Student: The target is the CRISPR system Cms protein Csm2 from Chromatiaceae.

Target sequence: MDLSRVRFGANLEAQLFNEVAQRCAKTISESNQRCNKPSQLRRFYDELLMWVAKVEQAPERFAEYRPFILMLNAKAAYAKGRDLVDANFVALLNHCLRQAEDAKTLGQVKLFLEAFLGFYKAERPREN

Starting nanobody binder, numbered sequentially: EVQLVESGGGLVQPGGSLRLSCAASGFTSLLFYPIGWVRRAPGKGEELVAYIISAASLTDYADSVKGRFTISADISKNTAYLQMNSLRVEDTAVYYCAKLSLLFGLGPDHWGQGTLVTVSS

In silico complex, binder last:
Amino acid sequence: MDLSRVRFGANLEAQLFNEVAQRCAKTISESNQRCNKPSQLRRFYDELLMWVAKVEQAPERFAEYRPFILMLNAKAAYAKGRDLVDANFVALLNHCLRQAEDAKTLGQVKLFLEAFLGFYKAERPREN
Amino acid sequence: EVQLVESGGGLVQPGGSLRLSCAASGFTSLLFYPIGWVRRAPGKGEELVAYIISAASLTDYADSVKGRFTISADISKNTAYLQMNSLRVEDTAVYYCAKLSLLFGLGPDHWGQGTLVTVSS
């Protein structure tokens, strides 16, 4: 899966939350129909939101929270081993989370995954 | 919980300017959601006039206001602004600050109470 356009930091591509997110959603929706249900992918985003809320309240404690944010990668690898998500989703999640280095980049990652899930629901609209 | 309080509306002549403010309060930082301005005029329905994604320094505008309106945000004050220049009678509307969601293509999920802008001679 090509993740080269999924970049966070100082100079974001104008299409990051649109064309880039949509292409990722299309690729993952097509990669394995037996897994990657929208509700399963949403669980990782919902858990990320819990950490976003903590960072929002105390941005200076980001370094303290980062190990637990990155632990979502281990949970995704475990879900992959149970055929709940595939390698493409695990790769996307890891690529995004490792770029979350402060509150600003965490915000960009959160917004990207939000856009991705919005497009993803459109790709698999009758699934939960 | 997001609370959005608009201010800065009023009566102005055509060609004039106004600056709207939207103070966001609670535990929600503008770093984590898009914020925008929606206006409602009699007989025209709702129009997303402008939005900003502060984490990405990204703004966009409706064609009807491009070149005349500028949206901005001050993260330290958790406040968004809409600078409205070269106002026209057709800009008369109630302007709402809105928290937007990328899950629904920038659809609003929270609204302020609105501030009235009247452009007339």
């Amino acid at each position: 899966m090509d993740l080269s356009r999924v970049r966070f930091g100082a100079n974001l591509e104008a299409q990051l939350f649109n064309e880039v997110a949509q292409r990722c959603a299309k690729t993952i929706s097509e990669s394995n129909q037996r897994c990657n249900k929208p509700s399963q992918l949403r669980r990782f985003y919902d858990e990320l939101l819990m950490w976003v809320a903590k960072v929002e309240q105390a941005p200076e404690r980001f370094a303290e929270y980062r190990p637990f944010i990155l632990m979502l990668n281990a949970k995704a690898a475990y879900a992959k081993g149970r055929d709940l998500v595939d390698a493409n989703f695990v790769a996307l999640l890891n690529h995004c989370l490792r770029q979350a280095e402060d509150a600003k980049t965490l915000g960009q990652v959160k917004l990207f995954l939000e856009a991705f899930l919005g497009f993803y629901k459109a790709e698999r609209p009758r699934e939960n | 919980e997001v609370q959005l309080v608009e201010s800065g509306g009023g009566l102005v002549q055509p060609g004039g300017s106004l600056r709207l403010s939207c103070a966001a309060s609670g535990f929600t930082s503008l770093l984590f959601y898009p914020i925008g301005w929606v206006r409602r005029a009699p007989g025209k329905g709702e129009e997303l006039v402008a939005y900003i994604i502060s984490a990405a320094s990204l703004t966009d505008y409706a064609d009807s206001v491009k070149g005349r309106f500028t949206i901005s945000a001050d993260i330290s004050k958790n406040t968004a602004y809409l600078q409205m220049n070269s106002l026209r009678v057709e800009d008369t509307a109630v302007y709402y600050c809105a928290k937007l969601s990328l899950l629904f293509g920038l659809g609003p999920d929270h609204w302020g109470q609105g501030t009235l802008v009247t452009v007339s001679s």

All structures and binding effects here are computed predictions, not laboratory measurements.

Does L102D strengthen the binder's hold on the target?

Tutor: No, predicted binding gets far weaker. In the binder's CDR3 loop, Leu102 nestles against target Phe17, Leu111, Glu114 and Ala115, with a backbone hydrogen bond to Glu114. Aspartate yields no reliable pose, plausibly because its negative charge suits neither the greasy patch nor the glutamate. The starting design remains the parent, the best so far, on which each step builds.

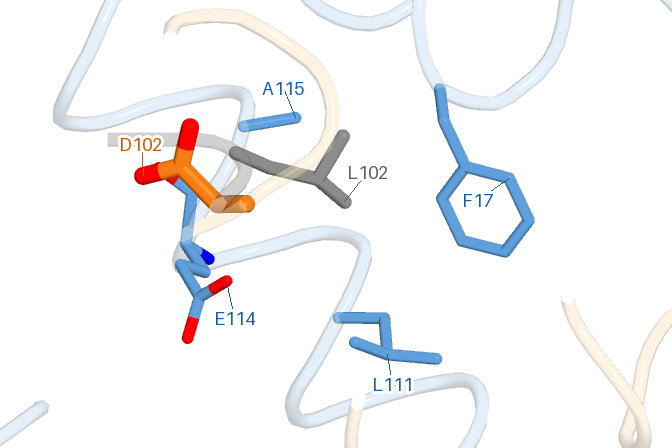
L102D is overlaid on the parent's pose, with the old side chain gray, the new one orange, and target Phe17, Leu111, Glu114 and Ala115 blue. Only one of the repeated predictions is pictured each time, with dashes for its possible hydrogen bonds; some don't hold up in repeat predictions, and the text doesn't count them.

Student: How does S101H alter the interaction?

Tutor: The predicted interaction is greatly diminished. Binder Ser101 only grazes target Glu114, and the histidine variant cannot be placed confidently. Its ring may crowd CDR3, but the contacts don't settle that.

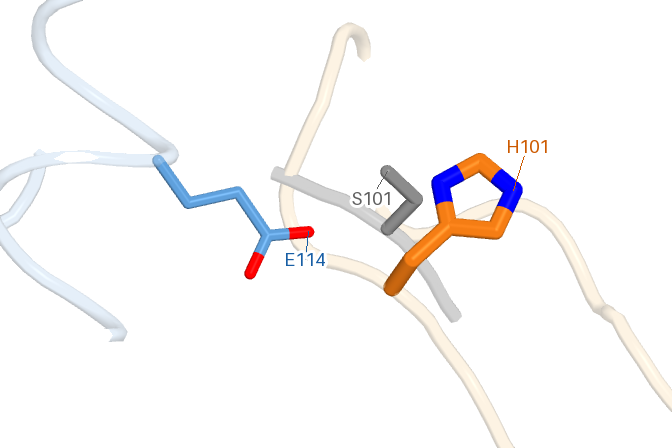
S101H is shown with target Glu114.

Student: Any binding penalty from T28N with L102T?

Tutor: Yes, a predicted penalty, with no dependable pose. Binder Thr28, in CDR1, hardly reaches target Glu56. At 102, a shorter, more polar threonine probably covers leucine's patch poorly, though either substitution could contribute.

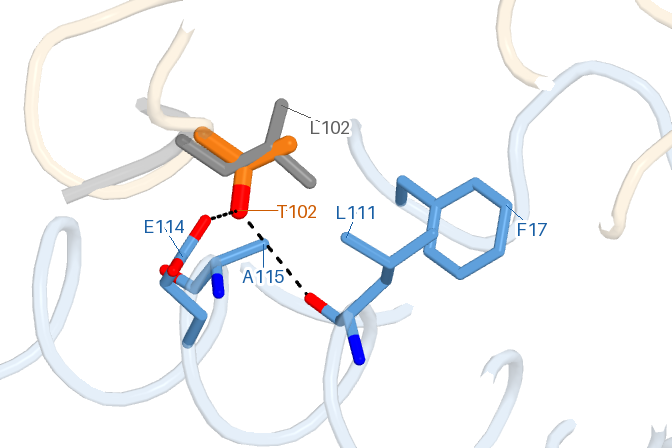
L102T is shown with target Phe17, Leu111, Glu114 and Ala115.

Student: Would S101N with L102N likely compromise the hold?

Tutor: Yes, the modelled hold is far weaker and the pose uncertain. Asparagine is uncharged, so losing leucine's hydrophobic surface may be costly even without repulsion, although this step doesn't separate the two substitutions.

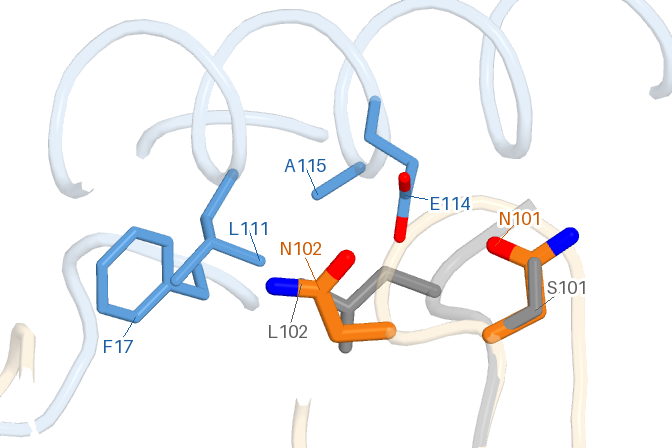
L102N and S101N are overlaid on the parent's pose beside target Phe17, Leu111, Glu114 and Ala115.

Student: Do L31V, L58V and L103N strengthen binding?

Tutor: No, predicted binding gets much weaker, and no clear pose emerges. In the parent, Leu31 rests against target Lys104, Leu58 in CDR2 brushes target Ala14, and Leu103 lies against target Glu114 and Leu117. Each substitution removes nonpolar surface, so any could matter.

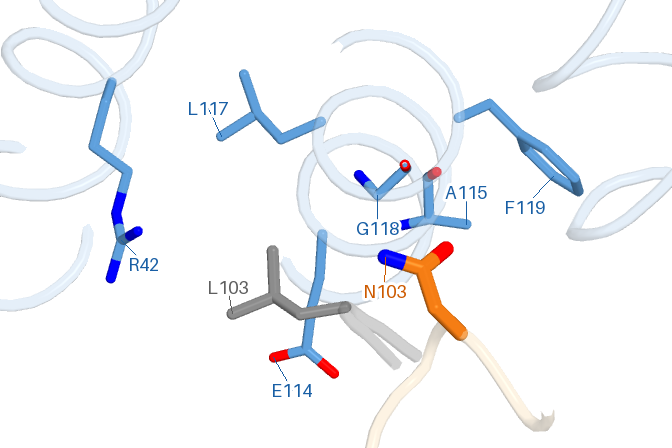
L103N is overlaid on the parent's pose near target Arg42, Glu114, Leu117 and Gly118.

Student: How do S29R, Y33H and S57D alter the interaction?

Tutor: The predicted interaction is enhanced, making this the parent. Binder Arg29 keeps serine's backbone hydrogen bond to target Glu56 and adds packing there. Binder His33 also hydrogen-bonds to Glu56, whereas tyrosine only skimmed target Leu111. Binder Asp57 forms a salt bridge with target Lys104, where serine had no steady partner. Elsewhere, binder Leu31 gains target Ala103, while binder Phe27 leaves target Gln57. The new polar pairings probably help, but none can be credited alone.

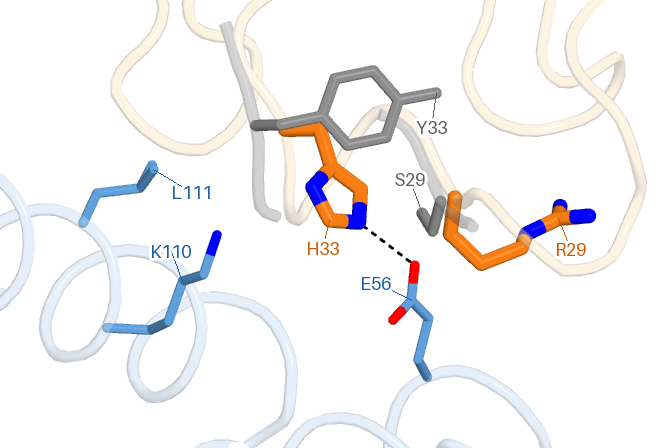
S29R and Y33H are shown with target Glu56, Lys110 and Leu111.

Student: Any penalty from A55Y, D57A and L103H?

Tutor: Yes, a large predicted penalty, without a trustworthy pose. Binder Ala55 sits against target Gly107 and makes a backbone hydrogen bond to Gln108, so tyrosine may not fit beside that helix. The binder also gives up Asp57's salt-bridging charge and hydrophobic Leu103.

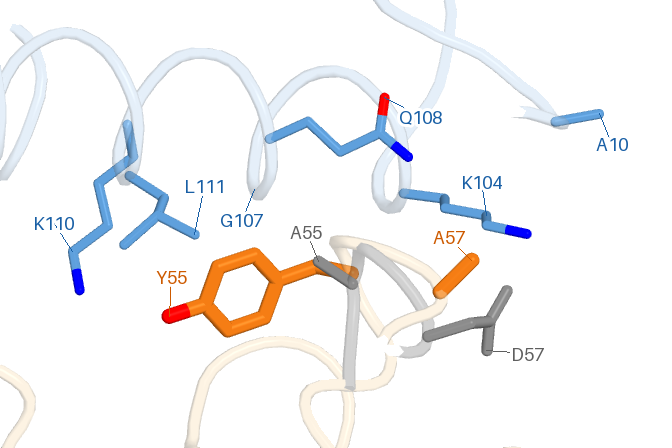
A55Y and D57A are shown with target Lys104, Gly107, Gln108 and Leu111.

Student: Would T28L, A55P and D57S likely compromise the hold?

Tutor: Yes, it is expected to loosen greatly. Binder position 28 still just grazes target Glu56, while Pro55 retains the bond to target Gln108 and meets Leu111. Binder Phe27 regains target Gln57, and binder Ser101 hydrogen-bonds to target Glu114. However, the salt bridge to target Lys104 disappears. That loss, or proline's constraint on CDR2, may outweigh the added contacts.

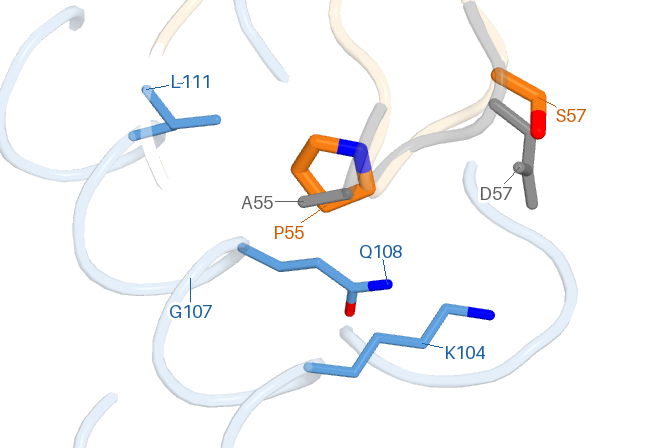
A55P and D57S are shown with target Lys104, Gly107, Gln108 and Leu111.

Student: Does P34A with L103M strengthen binding?

Tutor: Yes, predicted binding is far stronger, and this becomes the parent. Binder Met103 keeps leucine's contacts with target Glu114 and Leu117 and also reaches Arg42, Tyr45 and Gly118. Its longer, flexible chain seems to suit this helical surface. Binder Ala34 touches target Leu111 less than proline did, but may relax CDR1: Phe27 now meets target Gln57, and Arg29 adds a hydrogen bond to target Glu56's backbone. Either substitution could contribute, and the gain comes despite losing binder Asp57's salt bridge.

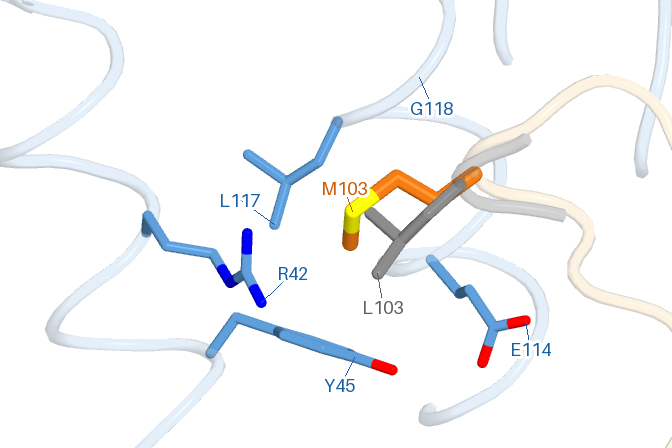
L103M is shown with target Arg42, Tyr45, Glu114, Leu117 and Gly118.

Student: How do T28Y, L31D and A55W alter the interaction?

Tutor: The computed interaction is sharply diminished, leaving the pose unresolved. Binder Thr28 has little contact to lose. Aspartate probably cannot replace Leu31's packing against target Lys104, despite the opposite charge, and tryptophan may crowd the backbone bond to target Gln108.

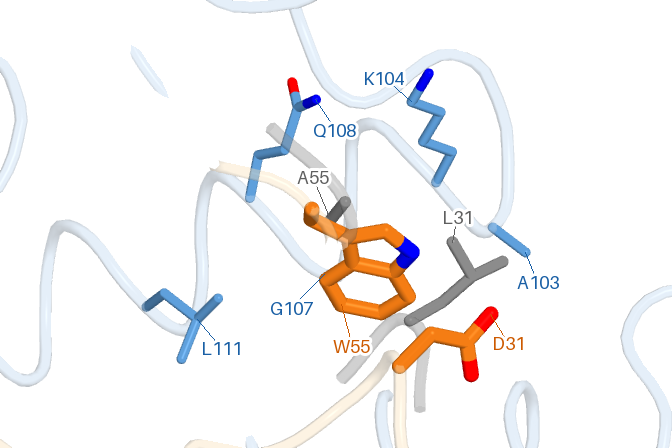
A55W and L31D are shown with target Ala103, Lys104, Gly107, Gln108 and Leu111.

Student: Any penalty from R29Y?

Tutor: None; it's a predicted bonus, and this becomes the parent. Binder Tyr29 only brushes target Glu56, giving up arginine's hydrogen bonds, and binder His33 loses its bond there too. But binder Thr28 now hydrogen-bonds to Glu56's backbone and leans on target Pro59, while binder Phe27 moves from target Gln57 to Pro59. The benefit seems indirect, through a reseated CDR1.

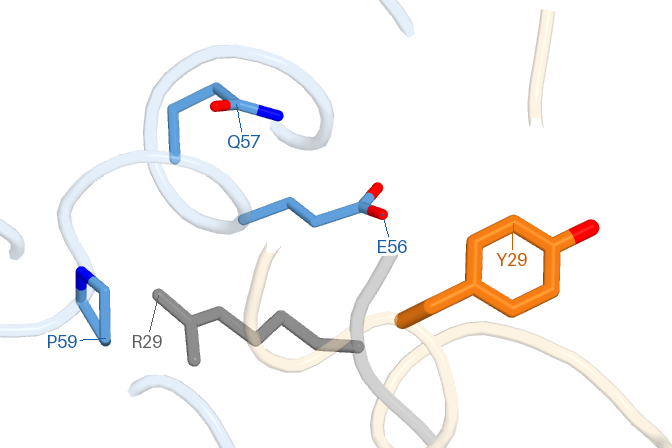
R29Y is shown with target Glu56, Gln57 and Pro59.

Student: Would H33Y with M103R likely compromise the hold?

Tutor: Yes, the predicted hold weakens. Binder position 33 trades a hydrogen bond with target Lys110 for bonding and packing with Glu56. Binder Arg103 keeps target Glu114, Leu117 and Gly118, but loses Tyr45 and brings its positive charge near Arg42. Repulsion is a plausible cause, though not isolated.

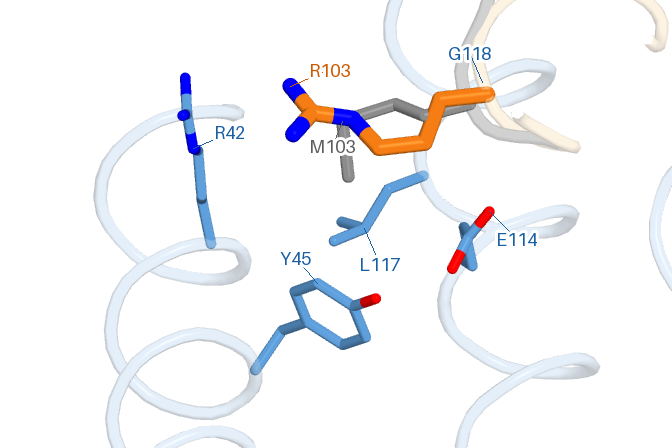
M103R is shown with target Arg42, Tyr45, Glu114, Leu117 and Gly118.

Student: Does L31F with A55W strengthen binding?

Tutor: No, modelled binding gets far weaker, with no convincing pose. The parent's Leu31 fits against target Ala103 and Lys104, and its Ala55 bonds to target Gln108. Aromatic rings may be too bulky so close to that helix.

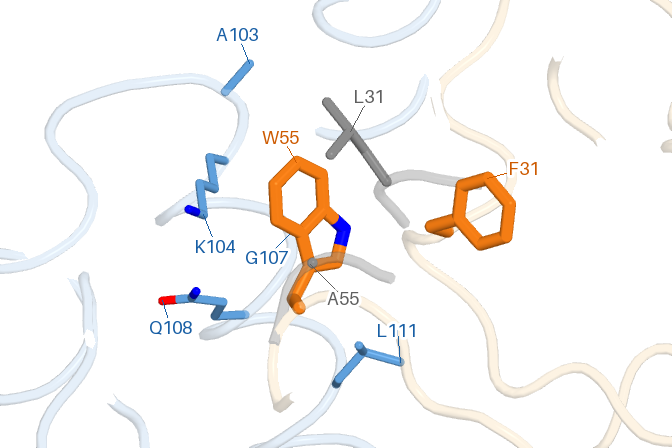
A55W and L31F are shown with target Ala103, Lys104, Gly107, Gln108 and Leu111.

Student: How do Y29S, A56L and M103L alter the interaction?

Tutor: The predicted interaction is much diminished, and the placement is uncertain. Leucine at binder 103 presumably forfeits methionine's reach, while enlarging binder Ala56 may crowd its partner, target Phe17. Removing binder Tyr29, which scarcely contacts target Glu56, could unsettle CDR1.

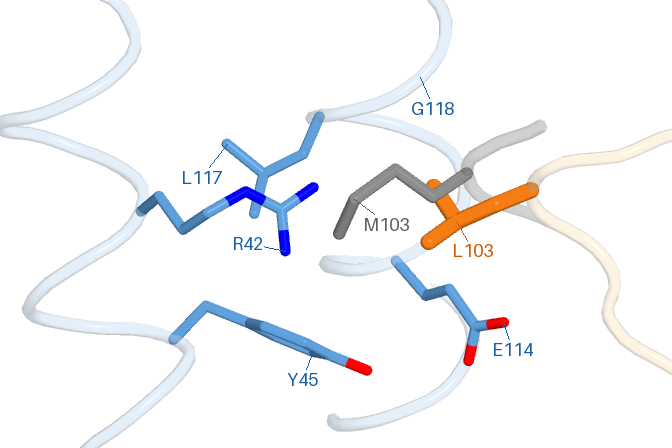
M103L is shown with target Arg42, Tyr45, Glu114, Leu117 and Gly118.

Student: Any penalty from I53F?

Tutor: Yes, a heavy predicted penalty. Binder Ile53 in CDR2 presses against target Phe17, whereas phenylalanine meets Gly107 and Leu111 instead. Binder Leu58 and Leu102 lose Phe17 too, suggesting that one oversized side chain disrupts a shared hydrophobic cluster.

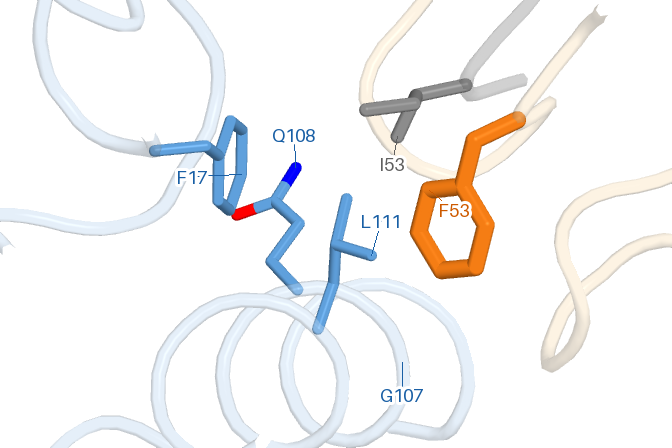
I53F is shown with target Phe17, Gly107, Gln108 and Leu111.

Student: Would L31A likely compromise the hold?

Tutor: Yes, the predicted hold loosens greatly. Alanine loses leucine's packing against target Ala103 and Lys104 and merely skims Gly107 and Leu111. Binder Tyr29 picks up target Ala103 and binder His33 bonds to target Glu56, but the contacts with target Pro59 vanish, as does the Lys104 salt bridge, present again in this parent. Leu31 appears to anchor CDR1.

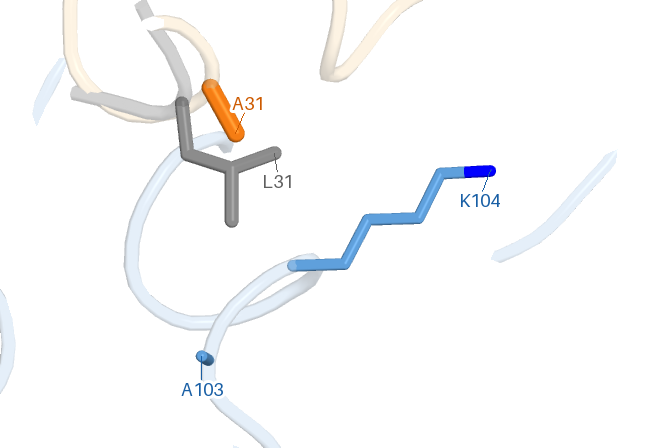
L31A is shown with target Ala103 and Lys104.

Student: Which design ranks best overall?

Tutor: The parent from the R29Y step, predicted to bind far better than the start. Relative to the start, it carries S29Y, Y33H, P34A, S57D and L103M.

Its sequence: EVQLVESGGGLVQPGGSLRLSCAASGFTYLLFHAIGWVRRAPGKGEELVAYIISAADLTDYADSVKGRFTISADISKNTAYLQMNSLRVEDTAVYYCAKLSLMFGLGPDHWGQGTLVTVSS

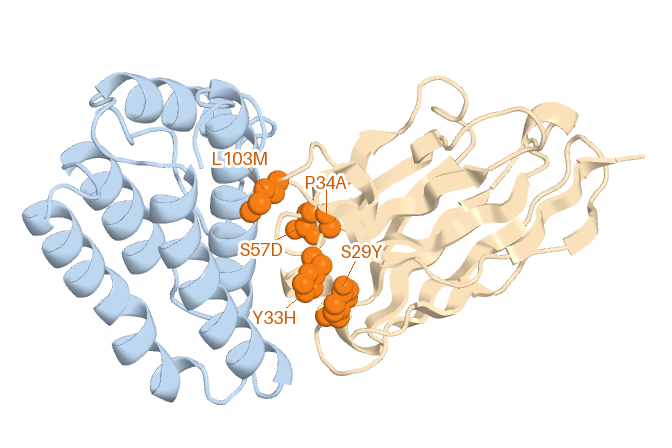
The whole final complex shows the target pale blue, the binder pale orange, and side chains differing from the start as orange spheres.

Student: What does this target want from a binder?

Tutor: The predictions favor closely fitted hydrophobic side chains. Binder Ile53, Ala56, Leu58 and Leu102 gather around target Phe17, while flexible Met103 reaches target Tyr45 and Leu117. Binder Leu31 covers target Ala103 and Lys104, and binder Phe32, never varied, lies against target Val52, Val55 and Leu106.

Around that core, they favor binder Tyr29, with Phe27 and Thr28 against target Pro59, and a small Ala55 beside target Gln108. Polar partners complete the interface: binder His33 for target Lys110, and acidic Asp57 for target Lys104.

They argue against polar replacements at binder 102, positive charge near target Arg42, shrinking binder Leu31, and bulky rings at binder 53, 55 or 101, although the evidence at 55 and 103 comes only from combined substitutions.